# Nanobody changes at the interface with archaeal elongation factor 1-beta

Target, archaeal elongation factor 1-beta: MGDVIVLIRVMPEDVGTDIEAIREEVKKRIPEGVRLRGLETKDIAFGLKAINVVVQMKDGAGGPDAVQQSFEKIPHVQSAEIMDMGLL

Starting nanobody (numbered sequentially, not by an antibody scheme): QVQLVESGGGLVQAGGSLRLSCAASGRDTDDLVFGWFRQAPGKEREIVGAILPDVSYAYYADSVRGRVTISRDYAQNTVYLQMNSLKPEDTAVYYCAARKLRREHYNFTEEDFDYWGQGTQVTVSS

All structures and binding effects here came from computation, not measurement.

## CDR3 along the target's C-terminal strand

The first trial made E104A in CDR3, where the glutamate only grazed target M85. The predicted outcome was no real change in binding. Alanine grazed M85 too, suggesting that this side chain contributed little. Binder D54 gained a backbone hydrogen bond to target N52, and the starting design remained the parent.

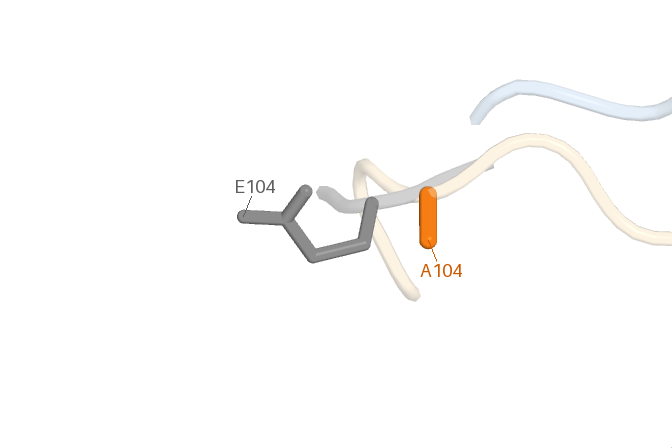
E104A, with no target residue near enough to draw; close-ups show old side chains in gray, new ones in orange and target residues in blue. These views use one predicted model apiece and draw its polar contacts as dashes; only those that persist from model to model count as bonds in the text.

R99I replaced a CDR3 arginine that formed a salt bridge with target D84. With it present, the binder's hold was predicted to loosen greatly. The variant could not be placed reliably on the target and was dropped. Isoleucine probably lacked the reach and polarity to suit this acidic site.

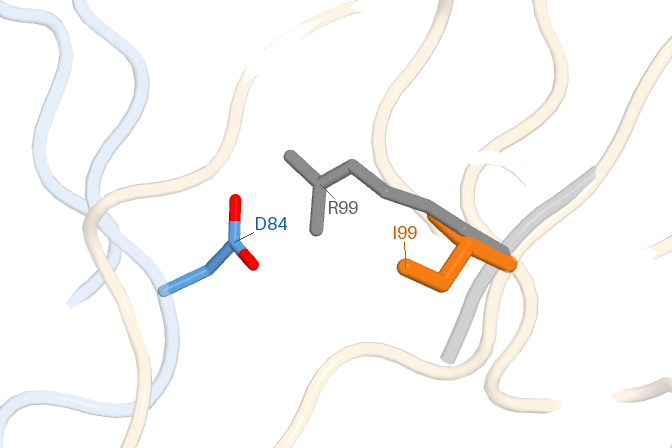
R99I laid onto the parent's pose, with target D84.

K100F+R102I+R103F+F108R changed CDR3 more broadly. K100 had brushed target D84, and R103 target I82, M83 and M85. R102's backbone had hydrogen-bonded to target M83 and D84, while F108 lay against target G86 and L88. In summary, the prediction was a large setback. No dependable complex emerged, and the parent stayed. Removing positive charge near D84 and putting it beside a leucine were both plausible causes.

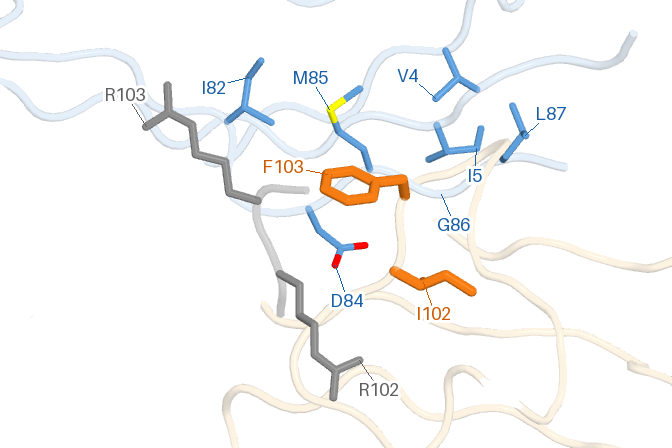
R102I and R103F laid onto the parent's pose, with target I82 and D84 through L87.

## CDR2 and the flank of CDR3

D54G removed a CDR2 aspartate that rested on target K42 and paired with its charge. Against the parent, the variant was predicted to bind much tighter, and it became the new parent. Glycine gave up the K42 contacts and made a backbone hydrogen bond to target N52. That bond had also appeared with E104A without benefit, so glycine's small size or backbone freedom may have mattered more.

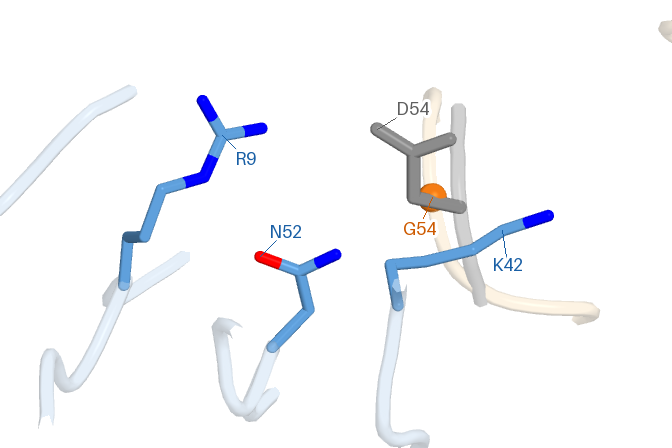
D54G with target R9, K42 and N52.

F108Y added a hydroxyl to the ring lying on target G86 and L88. Relative to the parent, it seemed to leave predicted complex formation unaffected and was not kept. Tyrosine covered the same residues, so the ring was probably what counted. Binder R103 also gained a salt bridge to target D65.

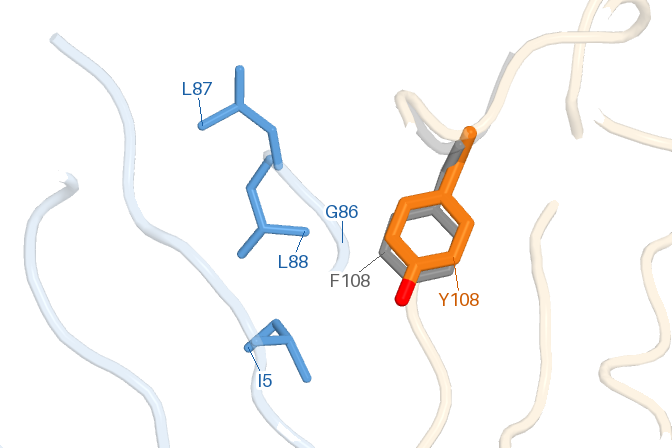
F108Y with target I5, G86, L87 and L88.

P53E replaced a CDR2 proline seated against target L7. This binder was a much weaker predicted hit than the parent and was discarded. Glutamate formed a salt bridge with target K42, but the L7 contact disappeared. An exposed ion pair was likely a poor trade for nonpolar packing and proline's restraint on the loop.

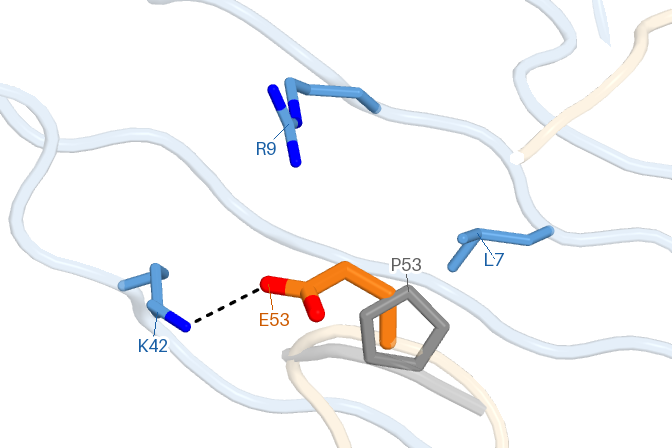
P53E with target L7, R9 and K42.

Next came Y57D+R102H+N107K+F108E. Y57 had covered target I5, R37 and V54, and R102's backbone had bonded to target M83, D84 and M85. N107 had skimmed target L87, and F108 sat on target G86 and L88. The outcome was a large predicted loss of binding, so the parent stood.

D57 paired with R37 but left I5 and V54, and E108 found no stable contact. H102 lost the M83 bond, while K107 still only skimmed L87. Binder A58 gained a backbone bond to R37, and G54 lost its bond to target N52. Replacing aromatic rings with acids on nonpolar surface was a likely cost.

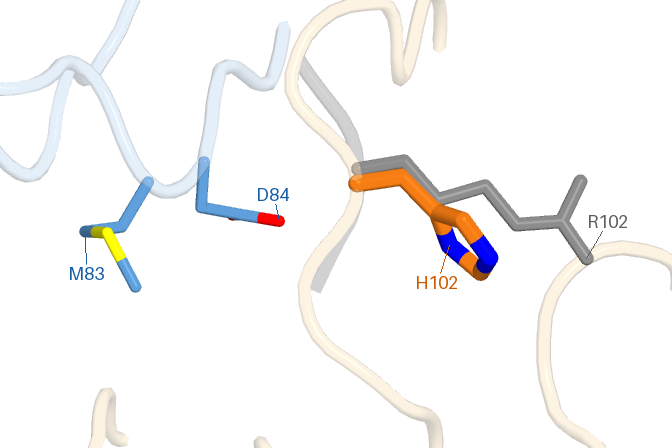
R102H with target M83 and D84.

In V33I+Y57A+R103Y+Y106F, V33 of CDR1 had lightly touched target D84, and R103 target I82, M83 and M85. Y57 had covered target I5, R37 and V54, and Y106 had paired backbones with target M85 and L87. With these changes, the modelled hold loosened sharply. The set yielded no trustworthy pose and was dropped. Losing the Y57 ring may have contributed, though it was not isolated.

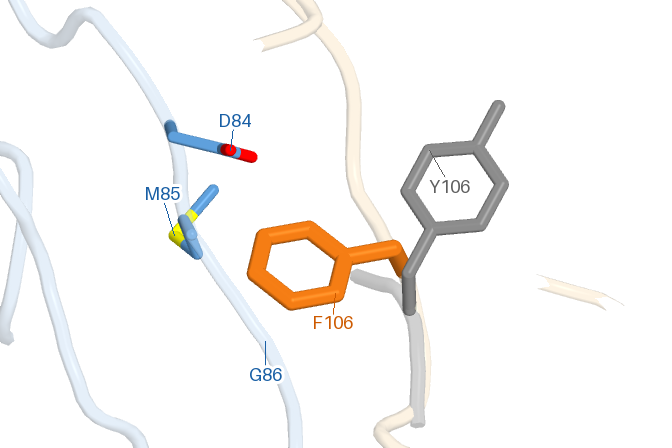
Y106F with target D84, M85 and G86.

## The target's tail and the CDR1 edge

H105P changed a CDR3 histidine lying on target M85 and L87. The prediction amounted to a clear improvement, and this variant became the parent. Proline kept both contacts. Binder Y106 now packed against and hydrogen-bonded to target D84, and R103 bridged to target D65, while R102 lost its backbone bonds to D84 and M85. Proline may have settled the loop into a better-fitting shape.

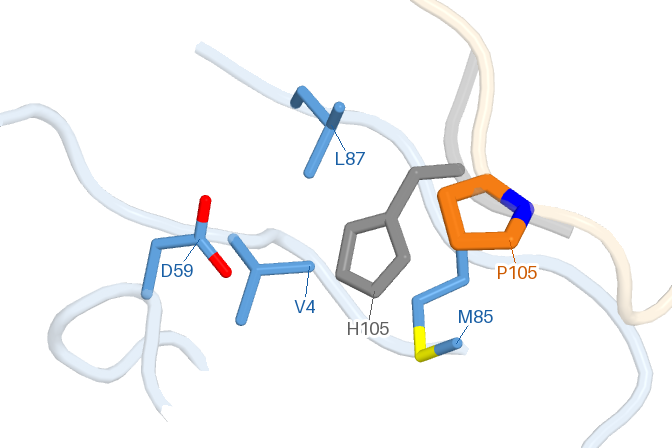
H105P with target V4, D59, M85 and L87.

D31N+N107R+F108Y+D112E spanned CDR1 and CDR3. D31 had formed a salt bridge with target R9, N107 had lain on target L87, and F108 on target G86, L87 and L88. D112 had no lasting contact. Against the parent, the variant was computed to bind tighter, and all its changes were carried forward.

N31 hydrogen-bonded to R9, and R107 kept L87 while reaching the backbone of L88. Y108 rested on G86 and L88, E112 stayed clear of the target, and binder L101 left target L7. Arginine's reach may have helped, and F108Y alone had been neutral earlier, but no single change could be credited.

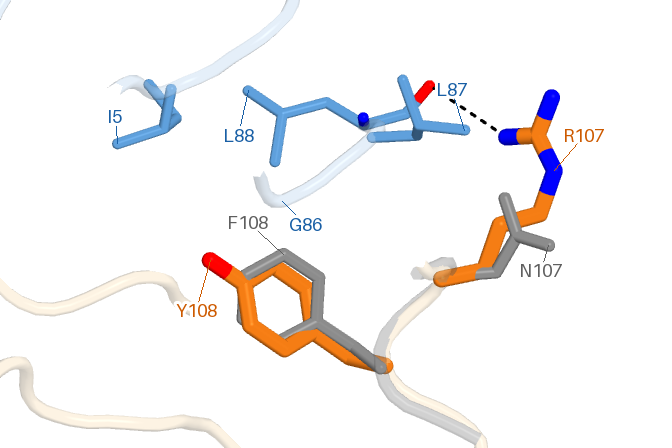
N107R and F108Y with target I5, G86, L87 and L88.

## Across the target's sheet

S56P replaced a CDR2 serine hydrogen-bonded to target E40. It seemed to leave modelled complex formation unchanged and was not adopted. Proline leaned on E40 instead, and binder V55 gained contact with target G38 and L39. The added packing may have offset the lost bond.

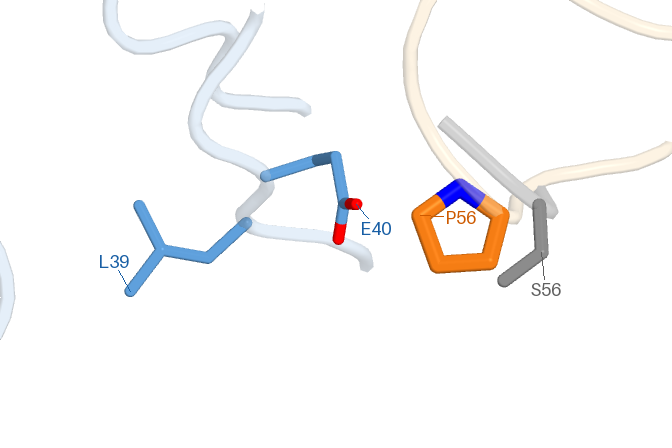
S56P with target L39 and E40.

The next trial combined G54L+Y57V+R102L+E104F. The backbones of G54 and R102 had bonded to target N52 and M83, respectively. Y57 had covered target I5, R37 and V54, and E104 had grazed target M85. This binder was predicted to be a far weaker hit, leaving the parent in place.

L54 lost the N52 bond and only brushed its surroundings, while V57 no longer reached I5. L102's backbone bonded to target D84 and M85 instead, and F104 still just grazed M85. Among other shifts, binder P53 left target L7 and R103 lost its bridge to target D65. Added bulk at binder position 54 may have displaced CDR2.

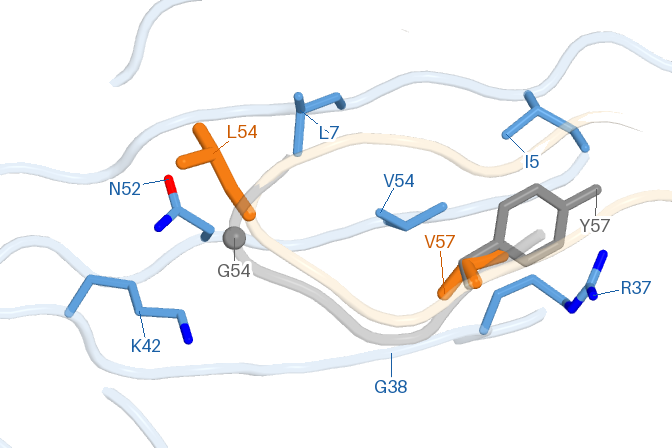
G54L and Y57V with target I5, L7, R37, G38, K42, N52 and V54.

Y57F removed the hydroxyl from the ring covering target I5, R37 and V54. The computed outcome was essentially unchanged binding, and the parent kept tyrosine. Phenylalanine made the same contacts, suggesting that the ring did the work.

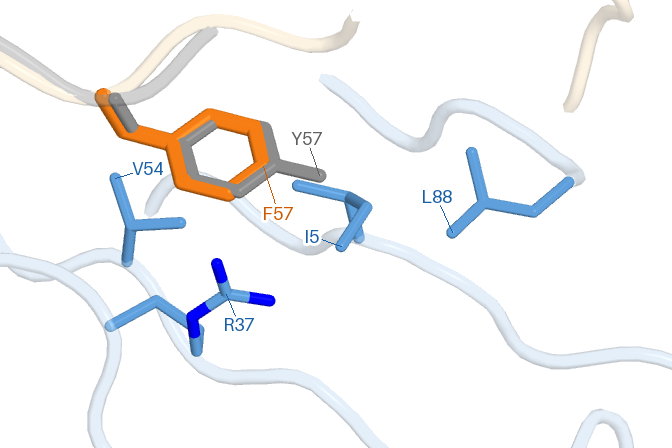
Y57F with target I5, R37, V54 and L88.

V55D+R103D+P105I+Y108F altered both main loops. V55 had nestled against target E40, N52 and V54, and R103 had bridged to target D65 while lying on I82. P105 had rested on target M85 and L87, and Y108 on target G86 and L88. With this set, the predicted hold loosened greatly. No credible placement was found, and it was discarded. The new aspartates might have been repelled by E40 and D65.

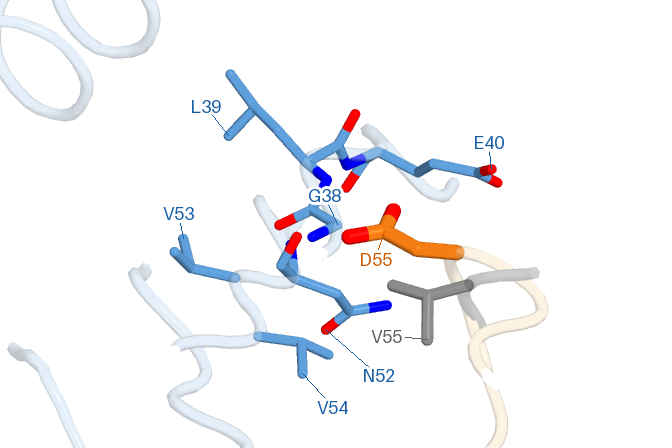
V55D laid onto the parent's pose, with target G38 through E40 and N52 through V54.

Then came G54S+Y59H+P105S+Y106P. G54 had bonded to target N52, Y59 had lain on target L88, and P105 on target M85 and L87. Y106 had covered target D84 through G86, hydrogen-bonding to D84 and the backbones of M85 and L87. Overall, the prediction was a major setback, and the parent stayed.

S54 touched target K42 instead of bonding to N52, H59 kept L88, and S105 kept only M85. P106 retained just the L87 bond, consistent with proline having no backbone NH to donate. Binder R102 regained backbone bonds to D84 and M85, but P53 left target L7 and R107 lost its L88 bond. Disrupted strand pairing was one likely cost.

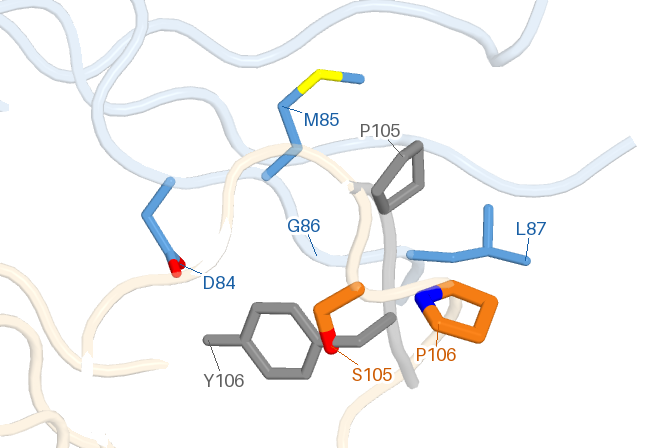
P105S and Y106P with target D84, M85, G86 and L87.

R103K replaced the arginine that bridged to target D65 and lay on I82. Variant and parent were predicted to bind about the same, so arginine stayed. Lysine only skimmed target I82, M83 and M85, while binder S56 gained a backbone bond to target E40. The D65 bridge therefore appeared dispensable.

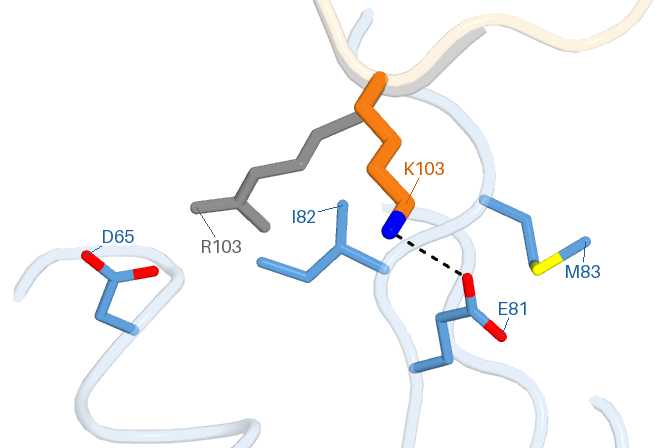
R103K with target D65, E81, I82 and M83.

D30L+N31G+L52G+V55A changed CDR1 and CDR2. D30 had brushed target K42, and N31 had bonded to target R9. Binder L52 and V55 had both pressed on target V54, with V55 also meeting target E40 and N52. The set was predicted to strongly disfavor complex formation and was dropped. Its pose was too uncertain to read, but trimming the side chains around target V54 may have hollowed out the interface.

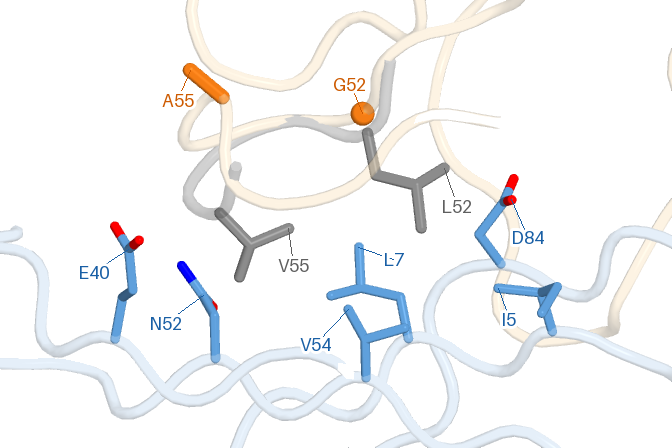
L52G and V55A laid onto the parent's pose, with target I5, L7, E40, N52, V54 and D84.

L101Y enlarged a CDR3 residue resting on target M83 and D84. This binder was a comparable predicted hit, and the parent was retained. Tyrosine kept both contacts, and binder R102 regained backbone bonds to target D84 and M85, perhaps offsetting losses elsewhere: Y106 left target G86, and R99 lost its D84 bridge. The R99I result may thus have reflected more than that bridge alone.

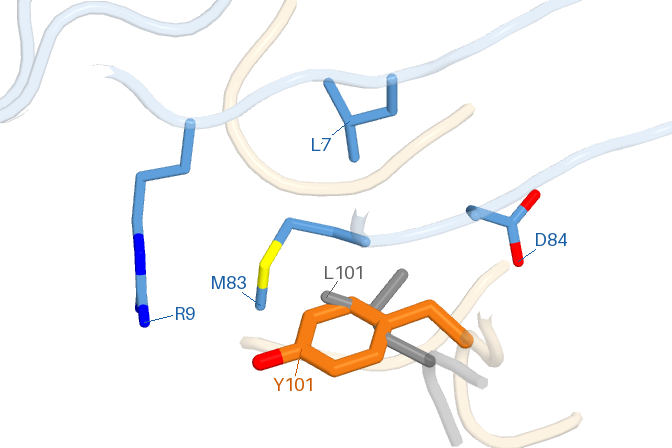
L101Y with target L7, R9, M83 and D84.

Y57D, now made alone, replaced the ring on target I5, R37 and V54. The outcome was a clear predicted loss of binding, and it was not kept. Aspartate formed a salt bridge with R37, and binder A58 gained a backbone bond there, but the I5 and V54 contacts vanished. Given the neutral Y57F, lost nonpolar coverage was the likely cause.

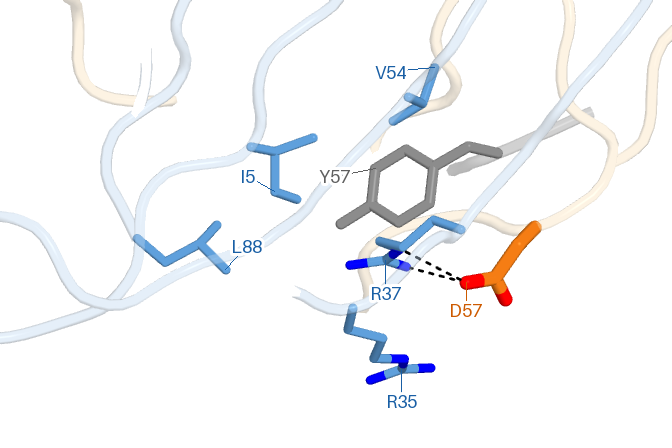
Y57D with target I5, R35, R37, V54 and L88.

## The whole interface

The best design carried D31N+D54G+H105P+N107R+F108Y+D112E. Its interface was modelled with confidence, and it was predicted to bind far better than the start.

Final sequence: QVQLVESGGGLVQAGGSLRLSCAASGRDTDNLVFGWFRQAPGKEREIVGAILPGVSYAYYADSVRGRVTISRDYAQNTVYLQMNSLKPEDTAVYYCAARKLRREPYRYTEEEFDYWGQGTQVTVSS

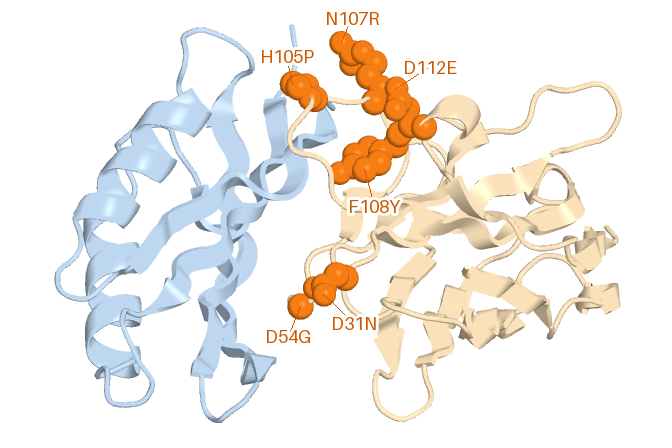
The final complex, with the target in pale blue, the binder in pale orange and side chains differing from the start as orange spheres.

The predictions favored a CDR2 that covered the target's I5, L7 and V54 with nonpolar side chains: proline at binder position 53 and an aromatic ring at 57, probably supported by L52 and V55. Glycine was preferred at binder position 54. Salt bridges to target K42 or R37 did not repay lost packing.

Along the target's M83 to L88 stretch, they favored CDR3 backbone pairing through R102 and Y106, with proline at 105, arginine at 99 near target D84, and phenylalanine or tyrosine at 108. N31 and R107 added hydrogen bonds at the edges, though their individual value was unresolved. Binder positions 56, 101, 103 and 104 each tolerated the substitution tried alone.

The changes to avoid in these models were acids at binder positions 53 and 57 and isoleucine at 99. Less certainly, because they came only in combinations, the predictions also argued against bulk at 54, proline at 106, acids at 55, 103 or 108, and shrinking L52 and V55.